The target is a DUF952 domain-containing protein from Rhodococcus.

Target sequence: MNECIFHVALADDWEGAQRFGEYEGSTRAKTLDQVGFVHAATAGDLEHVLATVYGDLRLPLVVVVVDQDALLAAGVSIRWDERNPSPPGADTRVHRILGAIPLDPDIVLDVLPIEEVGGEWLVPDVSAYTLRDTSR

Starting nanobody, numbered sequentially along its chain: QVQLQESGGGLVQAGGSLRLSCAASERIFSFDSIGWYRQAPGKEREFVATIRSDGRTYYADSVKGRFTISRDNAKNTVYLQMNSLKPEDTAVYYCAALDEDDGDFVFYWGQGTQVTVSS

Co-folded model of the target and the binder:
């Protein structure tokens, strides 16, 4: 079972990455070199991240859908960490991609525009890429 | 160390109201946002509402118009006023804060408070 993770990118940064075959951006307008990693969220955290980190930003954004297993197989490590002890059964939501994201269709499964409606970012439908509680 | 403590949960009839509180060990405007998630048995944790340090509020579609998030900086507390409650709102509600520092995201979680809405 493979869980996709989701990176919020400036649309212009993602478009620019096409020329190099890999994405070296990070949070907002910062780069991988400046931050040390590319942040990714689970589907459940996207709305909170958009509201908090990008809520005042008025530049076009996209959600980049990343296959974790494919990214790891390409040699890019992923780490995550629990910043505060979670209650039993709770899970961390912060994924750190420790390198550039190759623009390989086996790794980057989709790139979804994020609409702004009424001054808020509207999370695109990513349900096709989330783990489903249907077989458990 | 950041600590978040929820209170105000309980049992309520459908159509009723509850107010949840989240007390923080640090000044609440020092987080980029602080708000609420919920998790029902057998379901994924879902975003409910958050208030940013600049005072802007955001709500999940499922609660818009029924829930109101607010804060009292002097009491270092964030509130979730829940009106017109439905059985579907039954869940453990978690206070959650998000802090972005130099491109890094940090989440802090409370221990949760149970809200049960009976039909």
């Amino acid at each position: 079972m493979n869980e996709c993770i989701f990176h919020v990118a400036l649309a212009d940064d993602w478009e620019g990455a096409q020329r190099f075959g890999e994405y070296e951006g990070s949070t907002r307008a910062k780069t991988l070199d400046q931050v040390g990693f590319v942040h990714a969220a689970t589907a459940g955290d996207l709305e909170h991240v958009l509201a908090t980190v990008y809520g005042d930003l008025r530049l076009p954004l996209v959600v980049v859908v990343v296959d974790q297993d494919a990214l790891l197989a390409a040699g890019v490590s992923i780490r995550w960490d629990e910043r505060n002890p979670s209650p039993p059964g709770a899970d961390t939501r912060v994924h750190r991609i420790l390198g550039a994201i190759p623009l390989d269709p086996d790794i980057v499964l989709d790139v979804l525009p994020i609409e702004e409606v009424g001054g808020e970012w509207l999370v695109p439908d990513v349900s096709a890429y989330t783990l489903r509680d249907t077989s458990r | 160390q950041v600590q978040l403590q929820e209170s105000g949960g309980g049992l309520v009839q459908a159509g009723g109201s509850l107010r949840l509180s989240c007390a923080a060990s640090e000044r609440i405007f020092s987080f980029d946002s602080i708000g609420w998630y919920r998790q029902a048995p057998g379901k994924e944790r879902e975003f409910v509402a958050t208030i940013r340090s600049d005072g802007r509020t955001y709500y999940a579609d499922s609660v818009k118009g029924r829930f109101t998030i607010s804060r009292d900086n002097a009491k270092n507390t964030v509130y979730l006023q829940m009106n017109s409650l439905k059985p579907e709102d039954t869940a453990v509600y978690y206070c959650a804060a998000l802090d972005e520092d130099d491109g890094d995201f940090v989440f802090y979680w409370g221990q949760g408070t149970q809200v049960t809405v009976s039909s």

All structures and effects described here come from computation, not from experiment.

The first round tries F105G+V106L in the binder's CDR3, and the modelled interface deteriorates. Originally, Phe105 lies against the target's Thr27, His39, Val49, Val53 and Val94, while Val106 touches target Arg83. The variant cannot be placed reliably, so its contacts are unknown. Glycine probably empties the ring's site and loosens the loop. The starting design remains the incumbent, the best so far.

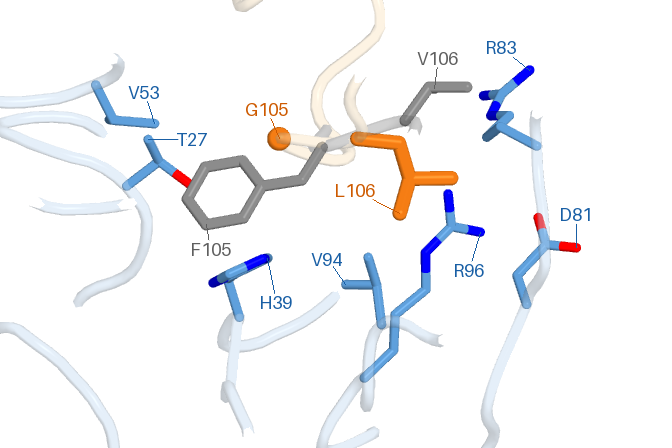
F105G+V106L, with old side chains in gray, new ones in orange and target residues, including Thr27, His39 and Arg83, in blue. Throughout, dashed lines are the polar contacts of just the one model drawn; the text counts only contacts that most of the models share.

With D32L+D104Y, the nanobody is expected to be a weaker binder. Asp32 in CDR1 only grazes target Thr52, but Asp104 in CDR3 touches the target's Phe37, hydrogen-bonds to its His39 and forms salt bridges with its Arg83 and Arg96. No dependable pose emerges. A neutral tyrosine cannot replace those salt bridges, which makes the lost charge a likely cause.

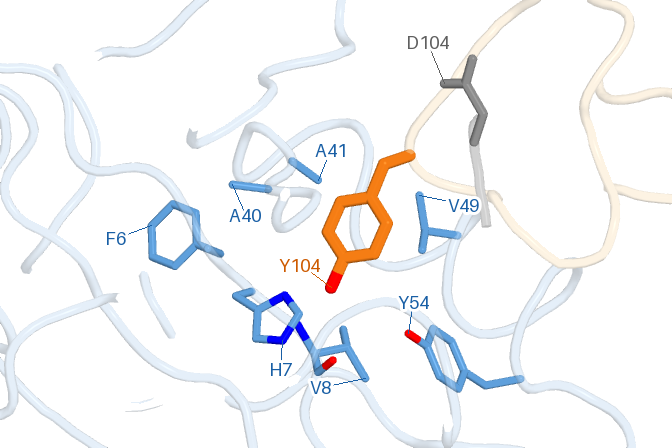
D104Y, overlaid on the incumbent's pose, with target residues including Phe6, His7, Val49 and Tyr54.

Next, S33K+Y58R is predicted to be harmful. Ser33 in CDR1 hydrogen-bonds to the target's His48 and Thr52, and Tyr58 in CDR2 rests on its Ala51 and Glu120. Long, positive side chains may fit poorly where a small hydroxyl and a flat ring sat, though the variant's placement is too uncertain to tell.

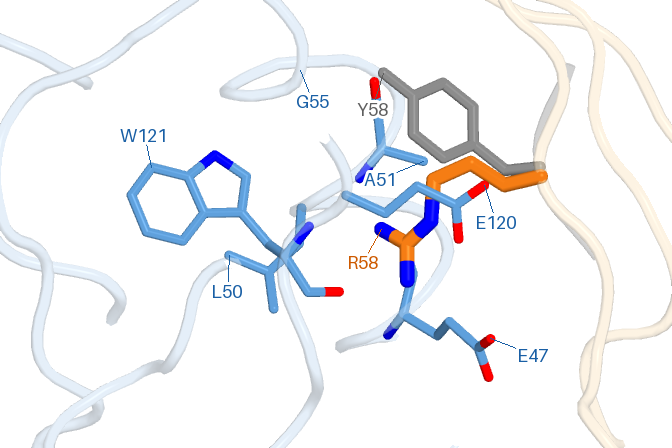
Y58R, overlaid on the incumbent's pose, with the target's Glu47, Ala51 and Glu120.

The modelled interaction also gets weaker with Y58H+D104Y. Histidine offers less surface to the target's Ala51 and Glu120, and tyrosine again removes the charge paired with its Arg83 and Arg96. There is no trustworthy pose to inspect. Suspicion of D104Y grows, although it has a companion swap both times.

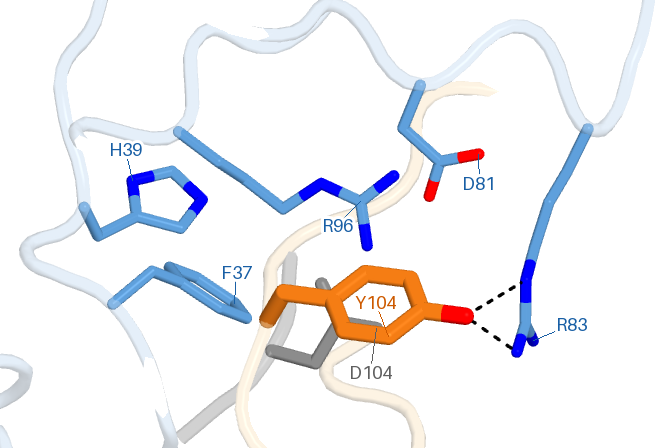
D104Y among the target's Phe37, His39, Arg83 and Arg96.

L98V+F107I, both in CDR3, gives what is expected to be a weaker binder. Leu98 covers the target's His48, Val49 and Thr52, and Phe107 meets its Asp45 and Val94. The replacements are still hydrophobic, yet the model finds no convincing arrangement. Smaller, beta-branched side chains may simply fail to reach this largely helical surface.

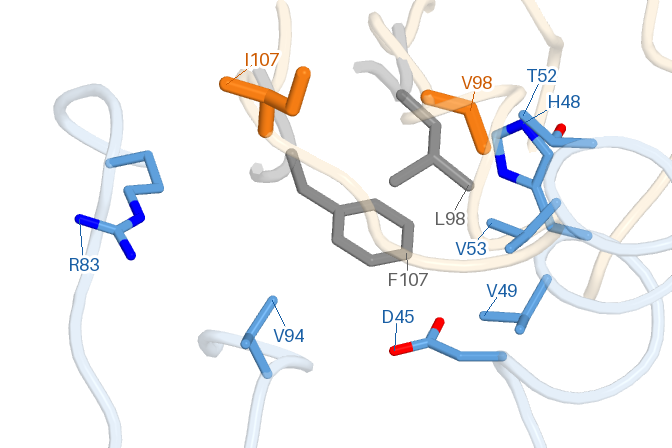
L98V+F107I, overlaid on the incumbent's pose, with the target's Asp45, His48, Thr52 and Val94.

Under D102S+F107L, the modelled interface deteriorates. Serine cannot keep the salt bridge from the binder's Asp102 to target Lys30, and leucine lacks the broad ring that Phe107 presents to the target's Asp45 and Val94. Either loss could matter, and the new contacts are unresolved.

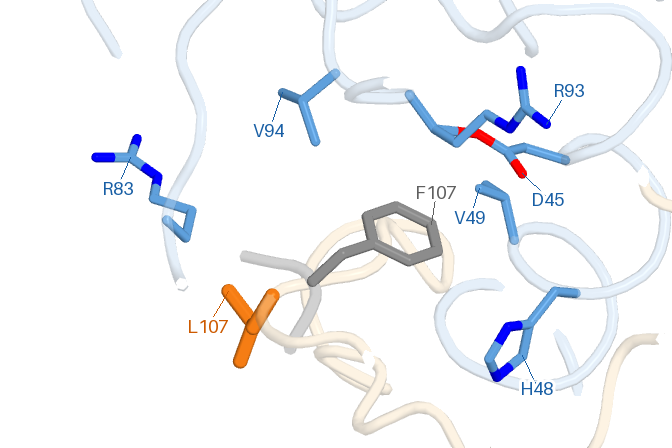
F107L, overlaid on the incumbent's pose, with the target's Asp45, Val49 and Val94.

The CDR3 pair L98Y+Y108L is predicted to be harmful too. Tyrosine may crowd the space Leu98 fills beside the target's His48, Val49 and Thr52, while the second swap removes a ring from target Asn84. No reliable pose confirms either idea, and the starting design is still the incumbent.

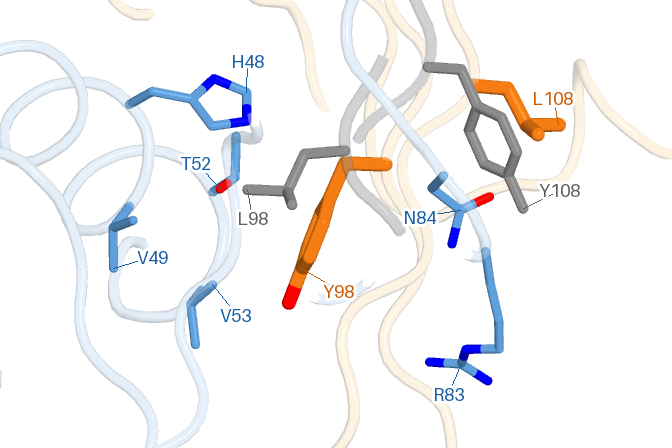
L98Y+Y108L with the target's His48, Val49, Thr52 and Asn84.

With E100I+F105I, the modelled interaction gets much stronger. Glu100 touched only target Val53, whereas Ile100 reaches target Thr52 as well. Ile105 stays against the target's Thr27, His39 and Val53, but gives up its Val49 and Val94 and the backbone hydrogen bond to its His39. Elsewhere, binder Phe107 picks up target Val49, and binder Arg52 leaves target Gly55.

A nonpolar side chain plausibly suits the methyl groups of threonine and valine better than glutamate does, though the swaps cannot be credited separately. Both enter the new incumbent.

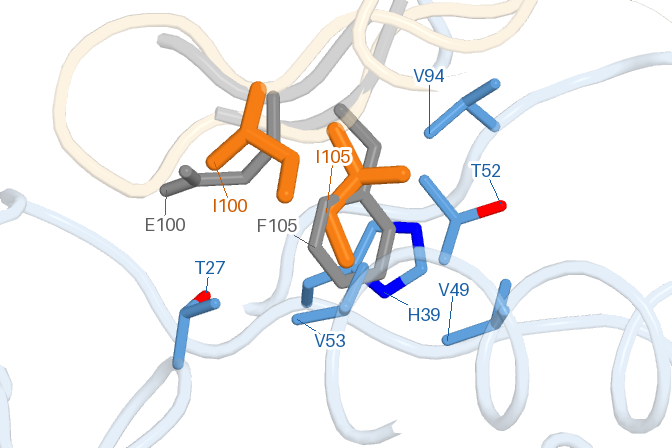
E100I+F105I with the target's Thr27, His39, Thr52 and Val53.

R52F+L98T makes the modelled interface deteriorate sharply. In the incumbent, Arg52 of CDR2 hydrogen-bonds to the target backbone at Ala51 and Thr52 and forms a salt bridge with target Asp56. Phenylalanine can do neither, and threonine is shorter and more polar than the binder's Leu98. Both losses may contribute, and the variant has no settled placement.

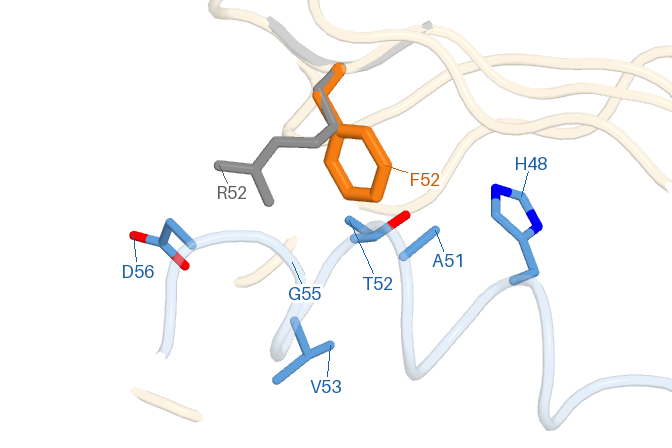
R52F, overlaid on the incumbent's pose, with the target's Ala51, Thr52 and Asp56.

The F29Y+R56N variant is expected to be a stronger binder. Position 29 in CDR1 makes no lasting target contact with either side chain. In CDR2, Arg56 hydrogen-bonded to the target backbone at Gly55 and Gly119, and Asn56 lets go, while framework Trp109 gains a contact with target Ser86. These contacts do not readily explain the improvement. Both swaps are carried forward.

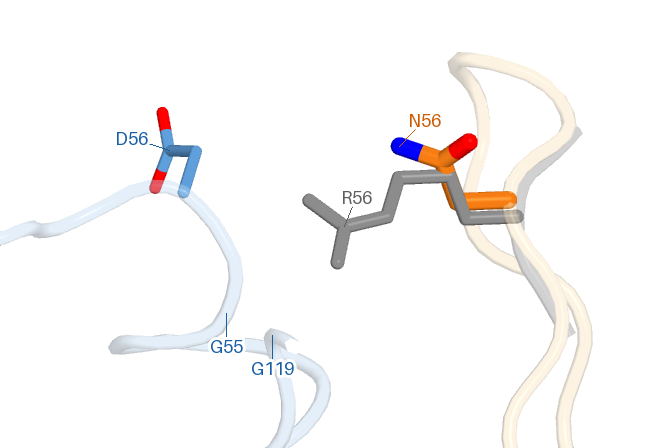
R56N with the target's Gly55, Asp56 and Gly119.

D32N+I105F is predicted to be very harmful. Asp32 merely brushes target Thr52, while Ile105 sits on the target's His39 and Val53. The variant cannot be positioned with confidence, even though phenylalanine occupied position 105 at the start. Perhaps the ring fits less well in a loop that now carries Ile100, but the lost charge at position 32 could also matter.

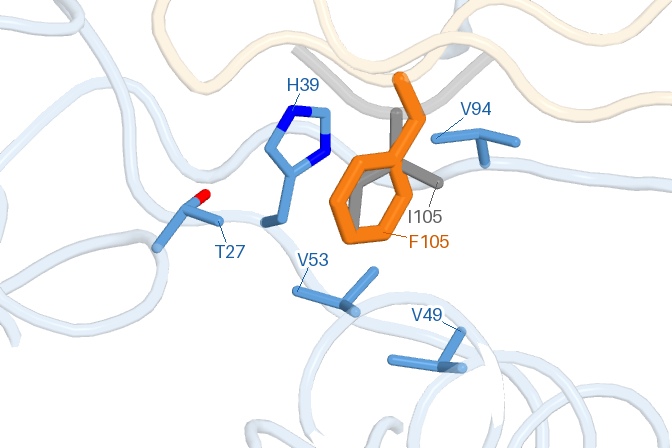
I105F with the target's Thr27, His39, Val49, Val53 and Val94.

After I100L+I105G, the modelled interaction gets much weaker. The two isoleucines share target Val53, with Ile100 also on target Thr52 and Ile105 on target His39. Leucine changes the shape of one side chain and glycine removes the other, which probably dismantles this small cluster. No credible pose is available to check.

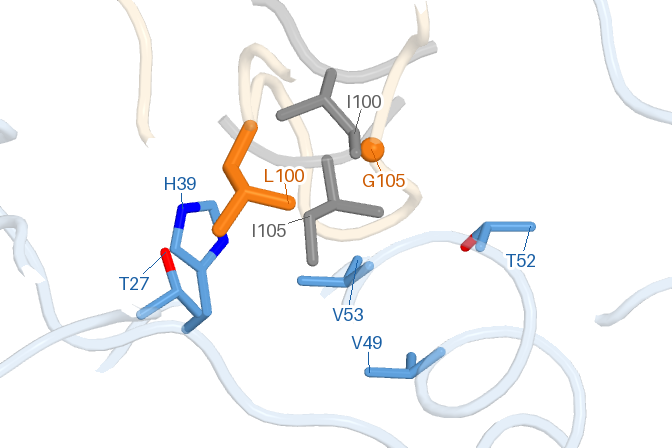
I100L+I105G with the target's His39, Thr52 and Val53.

The modelled interface improves with D99E+V106I, which adds a carbon to each of two CDR3 side chains. Neither Asp99 nor Glu99 steadily touches the target, and Ile106 lies against target Arg83 as Val106 did. Isoleucine may cover the arginine's aliphatic stem more fully, but the unchanged contacts leave the cause open. This variant becomes the incumbent.

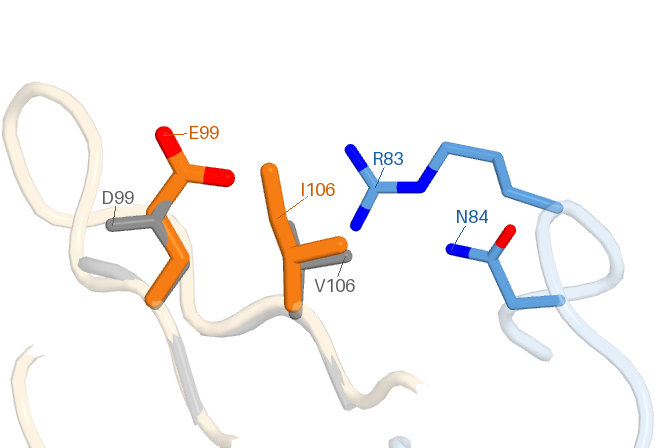
D99E+V106I with the target's Arg83 and Asn84.

I105F+I106V restores two starting residues, and the result is expected to be a much weaker binder. Phe105 regains target Val49 and the backbone hydrogen bond to target His39, but loses target Thr27. Val106 now only skims target Arg83 and its neighbours, and binder Trp109 parts from target Ser86. The ring may be displacing the adjoining stretch of loop. Recovering a hydrogen bond evidently does not guarantee a better prediction.

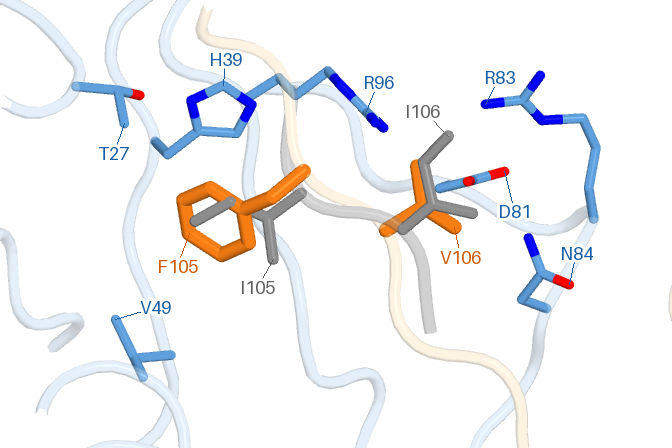
I105F+I106V with the target's Thr27, His39, Val49 and Arg83.

S33N+Y59D is predicted to be very harmful. Asn33 touches target Thr52 and bonds to its backbone, but lacks the serine's hydrogen bond to target His48. In CDR2, Asp59 loses the faint contact Tyr59 had with target Glu47. The binder's Tyr37 and Thr50 also lose their hydrogen bonds to the target's Asp45 and His48, respectively. New framework contacts, such as Phe47 on target Ala51, apparently cannot make up for the disturbed polar network.

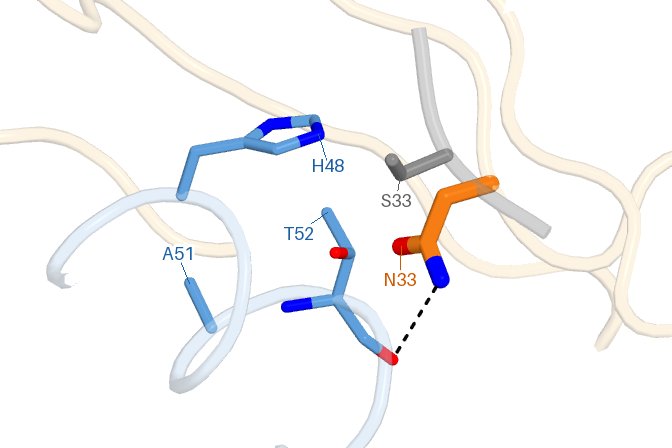
S33N with the target's His48, Ala51 and Thr52.

The best design overall carries F29Y+R56N+D99E+E100I+F105I+V106I. It is expected to be a much stronger binder than the starting nanobody, although its interface is modelled with only moderate confidence.

Final sequence: QVQLQESGGGLVQAGGSLRLSCAASERIYSFDSIGWYRQAPGKEREFVATIRSDGNTYYADSVKGRFTISRDNAKNTVYLQMNSLKPEDTAVYYCAALEIDDGDIIFYWGQGTQVTVSS

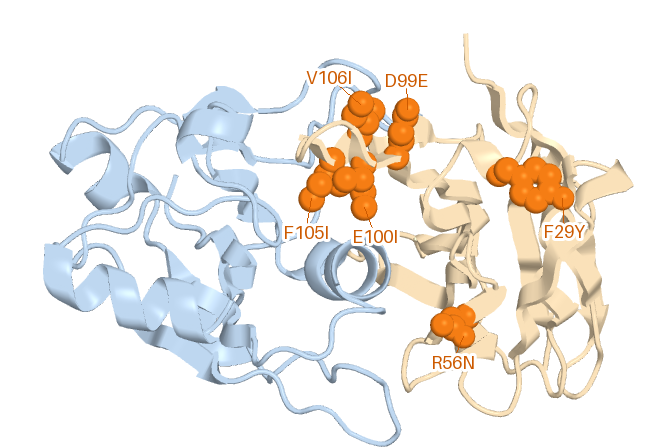
The final complex, with the target in pale blue, the binder in pale orange and side chains that differ from the start as orange spheres.

Against this target, the predictions favor a CDR3 with closely fitted hydrophobic side chains. Leu98 and Ile100 cover the target helix from His48 to Val53, Ile105 meets the target's Thr27, His39 and Val53, Ile106 lies on its Arg83, and Phe107 spans its Asp45, Val49 and Val94. Around them, the favored design keeps complementary charges: Asp102 for target Lys30, Asp104 for the target's Arg83 and Arg96, and Arg52 for target Asp56. It also keeps hydroxyl groups at Ser33, Tyr37 and Thr50, all hydrogen-bonded to target His48.

Because the swaps come in pairs, each single-position preference is an inference. With that caution, the predictions argue against removing those paired charges, enlarging Ser33, replacing Leu98 or Tyr58, or trading the ring of Phe107 for an aliphatic side chain. At binder position 105 they disfavor glycine and, once Ile100 is present, a return to phenylalanine.